# An antibody Fv against the strand face of beta-hydroxyacyl-ACP dehydratase

The binder covered a face of beta-hydroxyacyl-ACP dehydratase built mostly from beta strands, where basic and acidic side chains lay among exposed aromatic rings. All structures and binding effects described here came from computer models of the interface, not from measurements.

Target sequence: MPRRTTLDSINESLAEIVPHGSLRFVEEIRNFDLKKRTLKATLKVTKKHCDGHYPGQPIFPGLLSAEALVQAGSVLLYLLKPARYRRKSPVLVTMNGLQFKEAMRPGDLLWLEVKLTRLRWSSAQFMGRIYIYRERKIGREAVSDADRLTAAIIESWSISFLTKTDPKREN

Starting binder: VH: QVQLVQSGAEVKKPGASVKVSCKASGYVNIFQDINWVRQAPGQGLEWIGWIRLYKPGAKYNEKFKGRVTMTRDTSISTAYMELSRLRSDDTAVYYCATAEHFMGEIDFYWGQGTLVTVSS VL: DIQMTQSPSSLSASVGDRVTITCKASQNVNKSLAWFQQKPGKAPKALIYSATNQQSGVPSRFSGSGSGTDFTLTISSLQPEDFATYYCQQSKSKQWTFGQGTKLEIK

Computed backbone of the complex, before any changes:
């Protein structure tokens, strides 16, 4: 039975919660609400994220930003159902209504928002959005939350739970 | 869920200063503004200013220019509003409040209010 | 600075009535307008955000309309618990500006 964890504890454990190595795009969990089944996370876009896409015009690939949302959903799922998450792996099954509205470039701070909309014994369904905080220079008034740009929308995605492989079965 | 918990009521004399605290718990987005709003007895809501809790940034209502200072302590997730050179017409309930944006929705969270009474 | 002019300042109505409160901004605020309900001794409670969107848990009889400079809060069938003071609030200018309030008395 996991304790209610602080943001610091969750962020220290991200590599264990989302074991994707160099493919982990969720960098920091900013907020969650277990009653509303919501989570917010961030990813700072770097030139390395855009390697080869495209030469001279680095743009973060849209499908990788969708993967970042899926990973954020996995963290939310871990928080809501930690025992199930430890025994089973979430596997993406469907993705509906994906739209990219703004190009995501090096230096952009991506704000990932996810909500769990349905939870069944064998599956879960989510929705999500990505916003960009594009800091205006000038150094006068700070950019408020209301000034962010919508970068992507996923109307829904679903996952299925797969039982994790037992190492002792590999004889 | 966000909760804003304010310091207790205060009684002050004219010419003094008051510092009201607002502790955020349950998380505040690092880009959210903590707004300060007051309400004199029988009067409407009056915006004082906002301060960001975890990043630089503040804005003040010019009506209070020179008398109000907003500060923060990020280590305890607390914003402060200090009003100096108090007058009897500064008697009011002082609120902190924030707006949290999520997927095009906006949720508002208000502190419980802090009554500041200025009397001789 | 943006000024918000709210009307009427007070209003008496009966249970079941349709009630309309208006708010006018001195400048275009797009849809950055909220409506709040406040009962005596309590902090304000949001009813409408972004001019037209109902807050979660708010009864369906509360609706908002408008964009730009002219905004309306409508209570389609007034209930006894709707006795309160109502405020509009703009947020486009990176500051919050409230209307002066409308006190709704139920008769």
């Amino acid at each position: 039975m996991p304790r209610r964890t602080t943001l610091d504890s969750i962020n220290e454990s991200l590599a264990e919660i989302v074991p994707h190595g160099s493919l982990r795009f969720v960098e920091e969990i900013r907020n969650f609400d277990l009653k509303k089944r919501t989570l917010k996370a961030t990813l700072k876009v770097t030139k390395k994220h855009c390697d080869g896409h495209y030469p001279g015009q680095p743009i973060f690939p849209g499908l990788l930003s969708a993967e970042a949302l899926v990973q954020a959903g996995s963290v939310l799922l871990y928080l809501l159902k930690p025992a199930r998450y430890r025994r089973k792996s979430p596997v993406l099954v469907t993705m509906n209504g994906l739209q990219f509205k703004e190009a995501m470039r090096p230096g952009d701070l991506l704000w990932l928002e996810v909500k769990l909309t349905r939870l069944r014994w064998s599956s879960a369904q989510f929705m999500g959005r990505i916003y960009i905080y594009r800091e205006r220079k000038i150094g006068r008034e700070a950019v408020s939350d209301a000034d962010r740009l919508t970068a992507a929308i996923i109307e829904s995605w679903s996952i299925s739970f797969l039982t994790k492989t037992d190492p002792k079965r590999e004889n | 869920q966000v909760q804003l918990v304010q310091s207790g009521a205060e009684v002050k004399k004219p010419g003094a200063s008051v510092k009201v605290s607002c502790k955020a718990s349950g998380y505040v987005n690092i880009f959210q503004d903590i707004n300060w709003v007051r309400q004199a007895p029988g009067q409407g809501l009056e915006w004082i200013g906002w301060i960001r809790l975890y990043k630089p940034g503040a804005k003040y209502n010019e009506k209070f220019k020179g008398r109000v200072t907003m500060t923060r302590d990020t280590s305890i997730s607390t914003a402060y509003m200090e009003l100096s050179r108090l007058r009897s017409d500064d008697t009011a309930v002082y609120y902190c409040a924030t707006a949290e944006h999520f997927m095009g929705e906006i949720d508002f969270y208000w502190g419980q209010g802090t009554l500041v009474t200025v009397s001789s | 600075d943006i000024q918000m002019t709210q009307s009427p300042s007070s209003l008496s109505a009966s249970v079941g009535d349709r009630v309309t409160i208006t708010c006018k901004a001195s400048q275009n605020v797009n849809k950055s307008l909220a409506w709040f309900q406040q009962k005596p001794g309590k902090a304000p409670k949001a009813l409408i955000y972004s001019a037209t969107n109902q807050q979660s848990g708010v009864p369906s009889r509360f609706s908002g309309s408008g964009s730009g400079t002219d905004f309306t809060l409508t209570i389609s069938s007034l209930q006894p618990e709707d006795f309160a003071t109502y405020y509009c609030q703009q947020s486009k200018s990176k500051q919050w500006t409230f209307g002066q309030g409308t006190k709704l008395e139920i008769k």

HC and LC denote the binder's heavy and light chains, each numbered sequentially rather than by an antibody convention.

At the start, HC Phe102 and Met103 lay across the strands around target Glu113, while HC Glu100 and Asp107 formed salt bridges with target Lys40 and Lys36, respectively. The first heavy-chain loop covered a patch that included target Trp111 and Tyr133.

## CDR-H1 and the aromatic patch

In step 1, carrying valine in place of HC Ile30, the binder formed a predicted interaction that roughly matched that of the starting design. Isoleucine had grazed target Arg30, and the shorter valine grazed target Trp111 instead. A hydrogen bond from the HC Met103 backbone to target Arg129 disappeared at no evident cost. The starting design remained the running best.

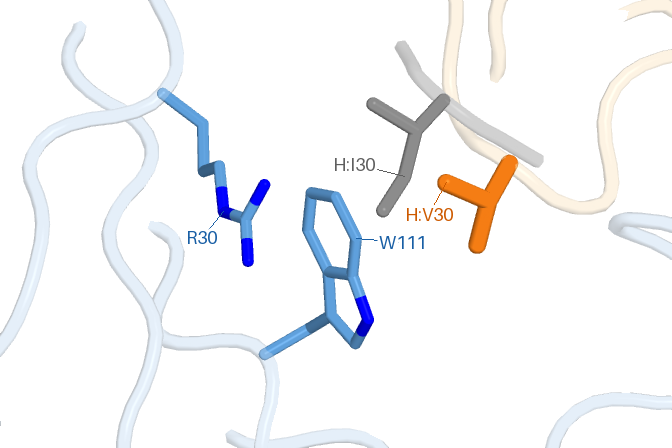
Valine (orange) in place of HC Ile30 (gray), with target Arg30 and Trp111 in blue. Here and below, any dashes link polar atoms that lie close in one sampled model; only those that persist from model to model count as bonds in the text.

Step 2 gave reason to expect that glycine in place of HC Phe31, with arginine in place of HC His101, made binding much weaker. The phenylalanine had rested against target Leu109 and Tyr133, and the histidine's backbone had hydrogen-bonded to target Arg148. The variant could not be placed reliably on the target, so its contacts were unknown and neither replacement could be singled out.

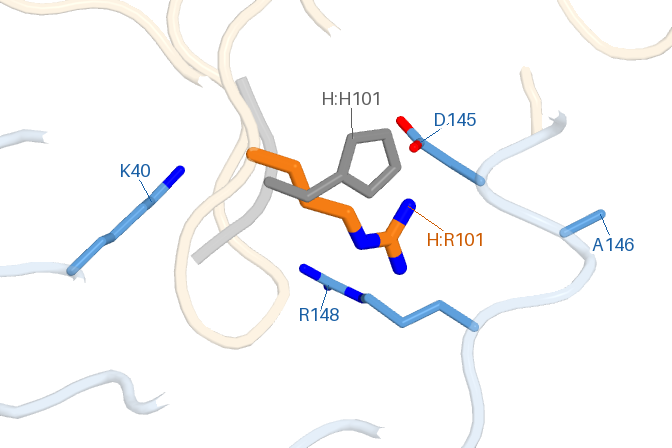
Arginine in place of HC His101, with target Lys40, Asp145 and Arg148.

In the model for step 3, glycine in place of HC Phe31 and serine in place of LC Gln95 appeared to leave the binder no better or worse at binding. Glycine gave up the ring's packing, and LC position 95 made no lasting contact in either form. LC Lys94 gained a hydrogen bond to the backbone of target Ala142. The pair was not kept, but it suggested that losing the ring did not by itself explain step 2.

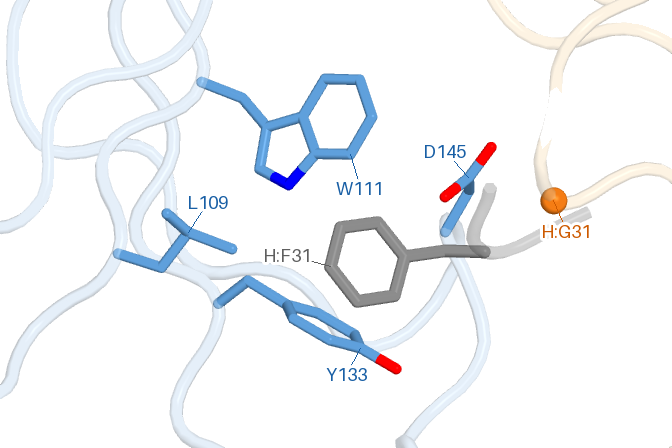
Glycine in place of HC Phe31, with target Leu109, Trp111 and Tyr133.

## The strands around target Lys40 and their margins

Step 4 put tyrosine in place of HC Lys59 and lysine in place of HC Phe102, which was predicted to disfavor complex formation strongly relative to the running best. HC Lys59 had formed a salt bridge with target Glu141, and the phenylalanine had nestled against target Thr38, Lys40, Glu113, Val114 and Lys115. No dependable arrangement emerged to show which change mattered.

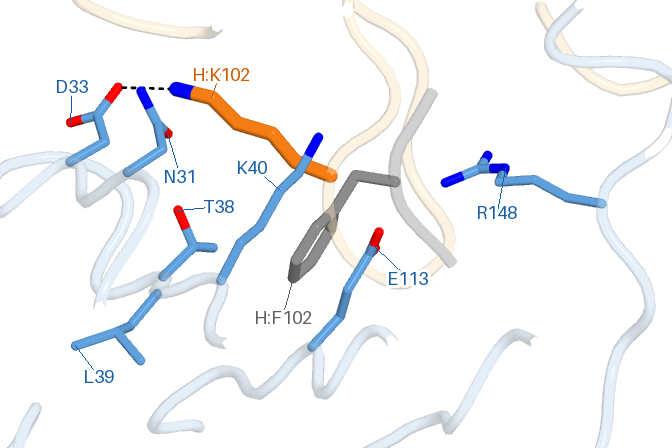
Lysine in place of HC Phe102, with target Thr38, Lys40 and Glu113.

Introduced alone in step 5, aspartate in place of HC Phe102 gave a severely compromised predicted affinity and no convincing complex. The neighboring target lysines might seem to invite an acid, but long charged side chains also offer hydrocarbon stems. The ring probably used those stems as a nonpolar bed, which a small carboxylate could not cover.

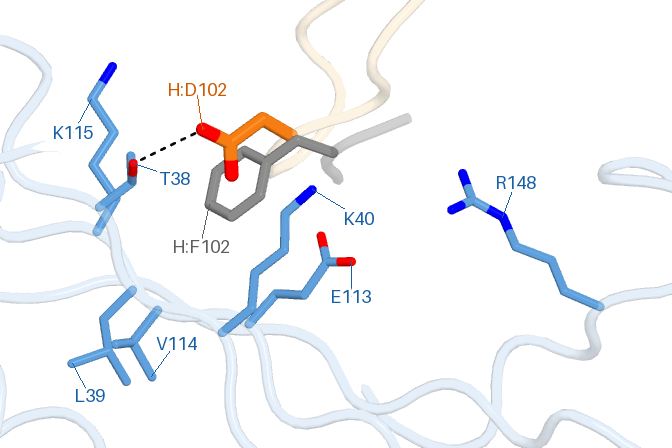
Aspartate in place of HC Phe102, with target Lys40, Glu113 and Lys115.

In step 6, carrying lysine in place of HC Tyr27 and asparagine in place of HC Glu100, the binder formed a much weaker modelled interaction than the running best. The tyrosine had leaned on target Arg30 and Asn31, and the glutamate had paired with target Lys40. The new contacts were uncertain, but adding a base and removing an acid plausibly suited this basic stretch poorly.

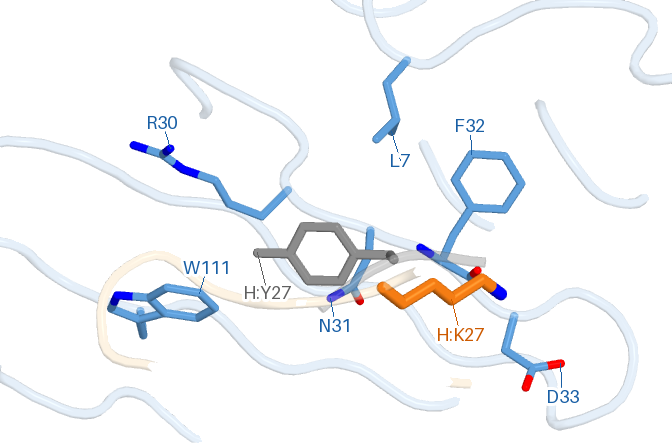
Lysine in place of HC Tyr27, with target Arg30, Asn31 and Phe32.

In step 7, there was reason to expect that tryptophan in place of HC Phe102 made binding much weaker. No reliable fit replaced the original packing between target Thr38 and Lys115. Aromatic character was apparently not enough, perhaps because the larger indole did not match the available space.

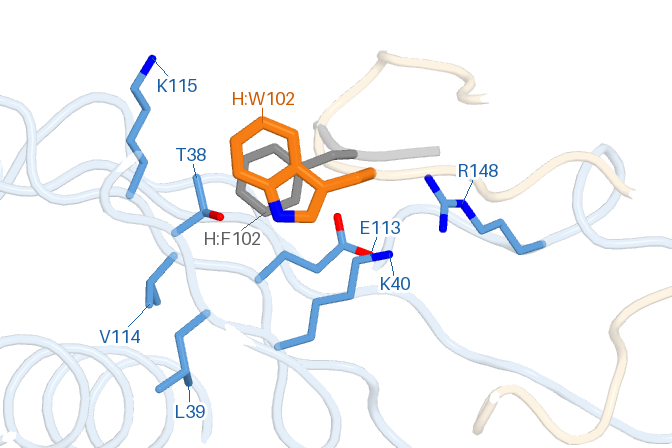
Tryptophan in place of HC Phe102, with target Thr38, Glu113 and Lys115.

As modelled in step 8, methionine in place of HC Phe31 and arginine in place of HC Phe102 appeared to leave the binder far worse at binding. Flexible chains replaced the rings at target Tyr133 and Glu113, and the binder's position became uncertain. The earlier steps made HC position 102 the likelier cause, though this pair did not isolate it.

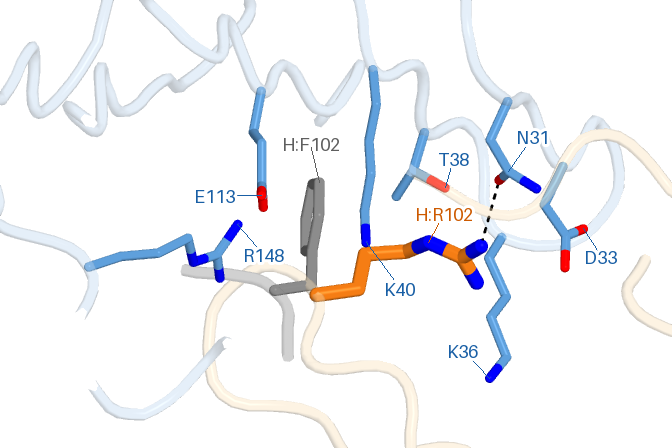
Arginine in place of HC Phe102, with target Thr38, Lys40 and Glu113.

Relative to the running best, asparagine in place of HC Tyr27 in step 9 seemed to leave predicted complex formation about the same. The tyrosine's packing gave way to hydrogen bonds, one from the new residue's backbone to target Asn31 and another to the backbone of target Phe32. HC Ile30 also settled against target Arg30. These gains may have offset the lost ring, but the replacement was not carried forward.

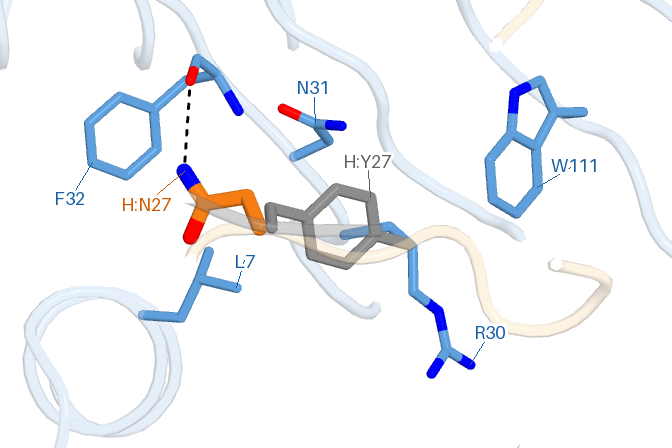
Asparagine in place of HC Tyr27, with target Arg30, Asn31 and Phe32.

Introduced together in step 10, asparagine in place of HC Gly57 and leucine in place of HC Phe102 gave a sharply reduced computed affinity. The glycine had only brushed target Ala142, whereas the phenylalanine had been well seated on the strands. Without a trustworthy structure or separate changes, their effects could not be told apart.

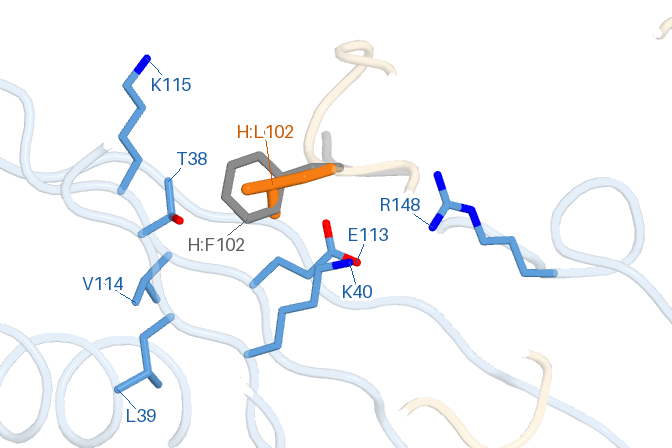
Leucine in place of HC Phe102, with target Thr38, Lys40 and Val114.

In step 11, carrying only leucine in place of HC Phe102, the binder formed a far weaker predicted interaction, with no well-defined complex. This replacement was therefore enough to account for step 10. Leucine is hydrophobic, but its branched side chain probably could not reproduce the flat ring's fit against target Lys40 and Glu113.

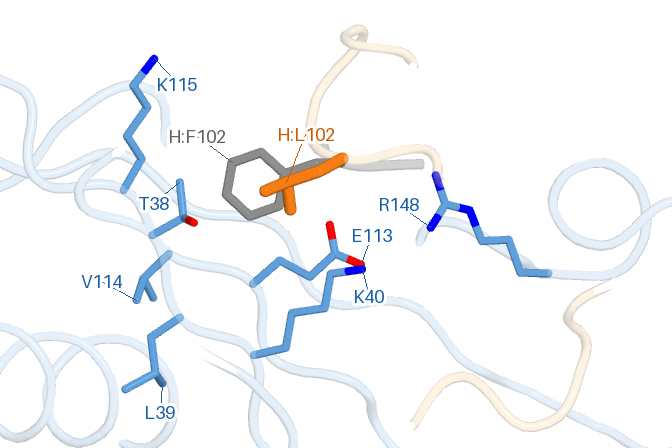
Leucine in place of HC Phe102, with target Lys40, Glu113 and Lys115.

## CDR-H1 between target Trp111 and Asp145

Step 12 gave reason to expect that aspartate in place of HC Asn29, with histidine in place of HC Asp33, made binding much stronger. The new aspartate kept the asparagine's packing against target Trp111 and added a salt bridge to target Lys40. HC Asp33 had merely skimmed target Ser144, whereas histidine hydrogen-bonded to target Asp145.

The pair thus put an acid beside a target base and withdrew one from near a target acid, and either change could have contributed. This design became the running best.

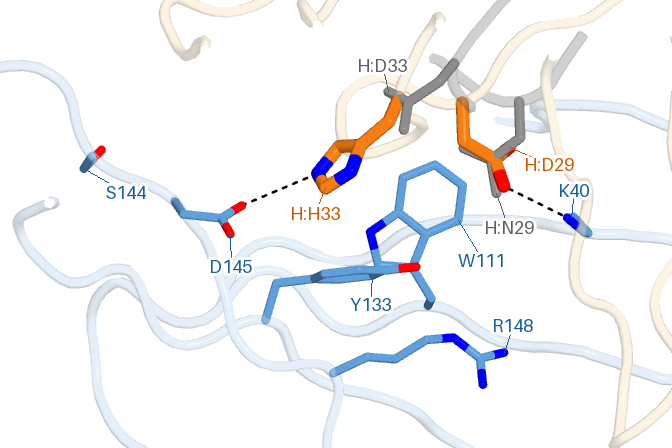
Aspartate in place of HC Asn29 and histidine in place of HC Asp33, with target Lys40, Trp111, Ser144 and Asp145.

## The ring side chains of CDR-H3

In the model for step 13, leucine in place of both HC Phe31 and HC Phe102 appeared to leave the binder far worse at binding. In the new running best, the first ring had lain against target Trp111, Tyr133 and Ala146, and the second against target Thr38, Lys40 and Glu113. The variant had no credible placement, echoing the result for leucine at HC position 102 alone.

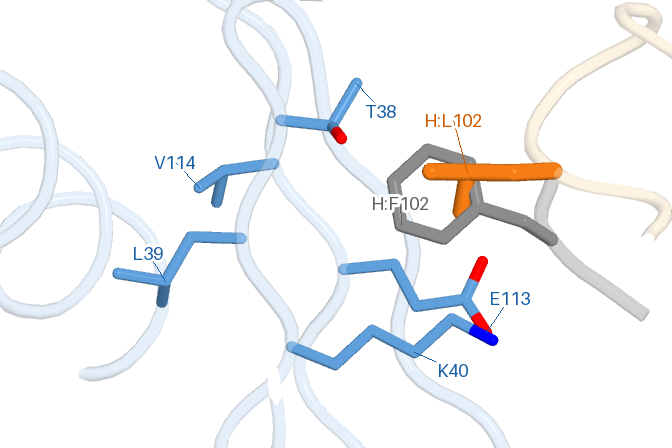
Leucine in place of HC Phe102, with target Thr38, Lys40 and Glu113.

Relative to the running best, tyrosine in place of HC Phe102 in step 14 was predicted to disfavor complex formation strongly. Tyrosine preserved the packing and added a hydrogen bond to the backbone of target Val114, but the HC His101 backbone lost its bond to target Lys40. Accommodating the hydroxyl may have shifted the loop or cost more in shed water than the new bond repaid.

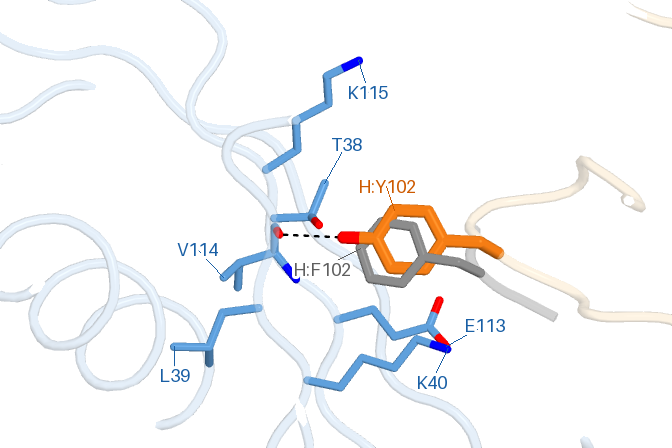
Tyrosine in place of HC Phe102, with target Lys40, Glu113 and Val114.

Introduced alone in step 15, arginine in place of HC His101 gave a lower predicted affinity and was dropped. The backbone hydrogen bond to target Lys40 persisted, so the contacts did not explain the loss. Added positive charge near target Arg148 was one possible cause.

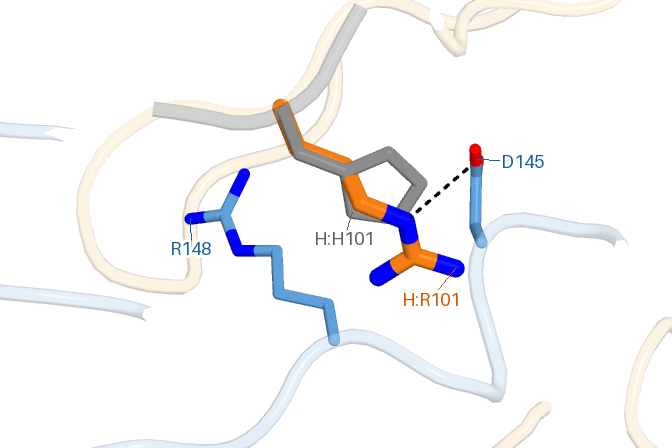
Arginine in place of HC His101, with target Asp145 and Arg148.

## Loop positions near target Trp111 and Arg129

In step 16, carrying proline in place of HC Ile30, the binder formed a stronger predicted interaction than the running best, and the replacement was kept. Both side chains rested on target Trp111, so no new contact accounted for the gain. Proline restricts the backbone and may have steadied the loop in its bound shape.

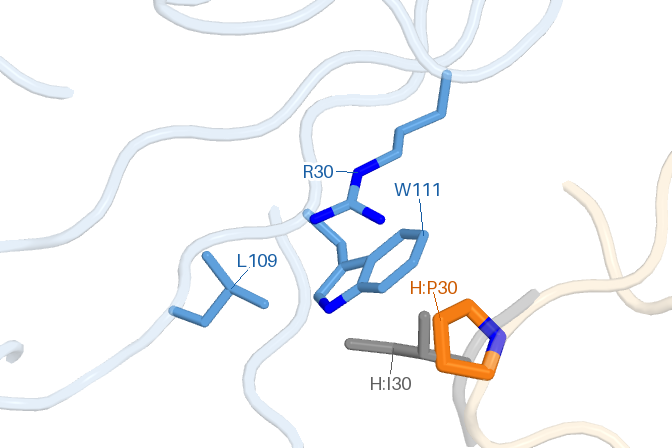
Proline in place of HC Ile30, with target Arg30, Leu109 and Trp111.

Step 17 gave reason to expect that isoleucine in place of HC Ala99, with aspartate in place of HC Gly104, made binding stronger. Neither residue at HC position 99 engaged the target consistently. The glycine had lightly touched target Tyr131, and aspartate also grazed target Arg129, perhaps adding some attraction without a salt bridge.

Elsewhere, HC Phe102 regained its packing against target Val114 and Lys115, HC Arg52 settled against target Asp145, and HC Asp29 lost its packing against target Trp111. The benefit may therefore have been indirect. Both replacements were kept, their separate contributions unknown.

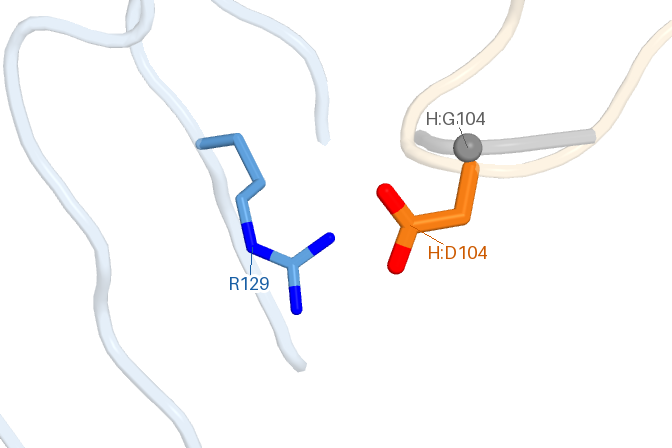
Aspartate in place of HC Gly104, with target Arg129.

## The whole interface

The best design combined HC Asp29, Pro30, His33, Ile99 and Asp104 with an unchanged LC. It was predicted to bind far better than the start, through a confidently modelled interface.

Final binder: VH: QVQLVQSGAEVKKPGASVKVSCKASGYVDPFQHINWVRQAPGQGLEWIGWIRLYKPGAKYNEKFKGRVTMTRDTSISTAYMELSRLRSDDTAVYYCATIEHFMDEIDFYWGQGTLVTVSS VL: DIQMTQSPSSLSASVGDRVTITCKASQNVNKSLAWFQQKPGKAPKALIYSATNQQSGVPSRFSGSGSGTDFTLTISSLQPEDFATYYCQQSKSKQWTFGQGTKLEIK

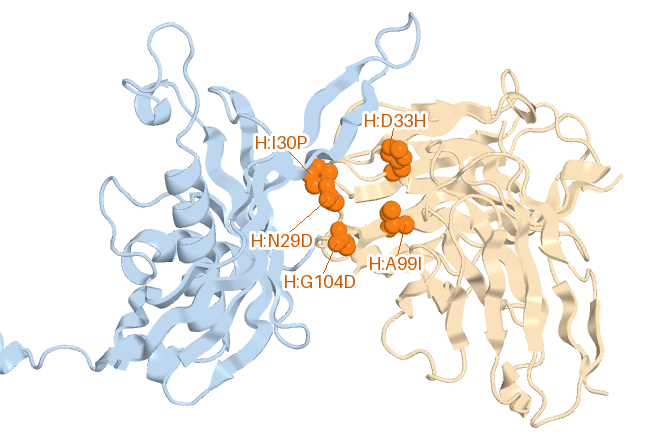
The final complex, with the target in pale blue, the binder in pale orange and side chains that differ from the start as orange spheres.

Above all, the predictions favored phenylalanine at HC position 102, where aspartate, leucine, tryptophan and even tyrosine each carried a large penalty, as did pairs containing lysine or arginine. Beside it, they preferred histidine to arginine at HC position 101. HC Met103 lay across target Glu113, Val114 and Met127 through Arg129, although it was never varied.

Around this core, the favored design met target Lys40, Lys115 and Lys36 with acids: HC Asp29, Glu105 and Asp107, respectively. It answered the target's acids with bases and hydrogen bonds, setting HC Arg52 at target Glu135, HC His33 at target Asp145, and LC Lys94 at target Asp145 and Asp147, although that lysine also sat near the like charge of target Arg136.

Proline was preferred at HC position 30, against target Trp111, while HC positions 27 and 31 each tolerated the loss of a ring in one variant. Overall, the predictions favored matching local charge around an intact HC Phe102, and avoiding changes to that ring or extra positive charge beside the target's basic residues.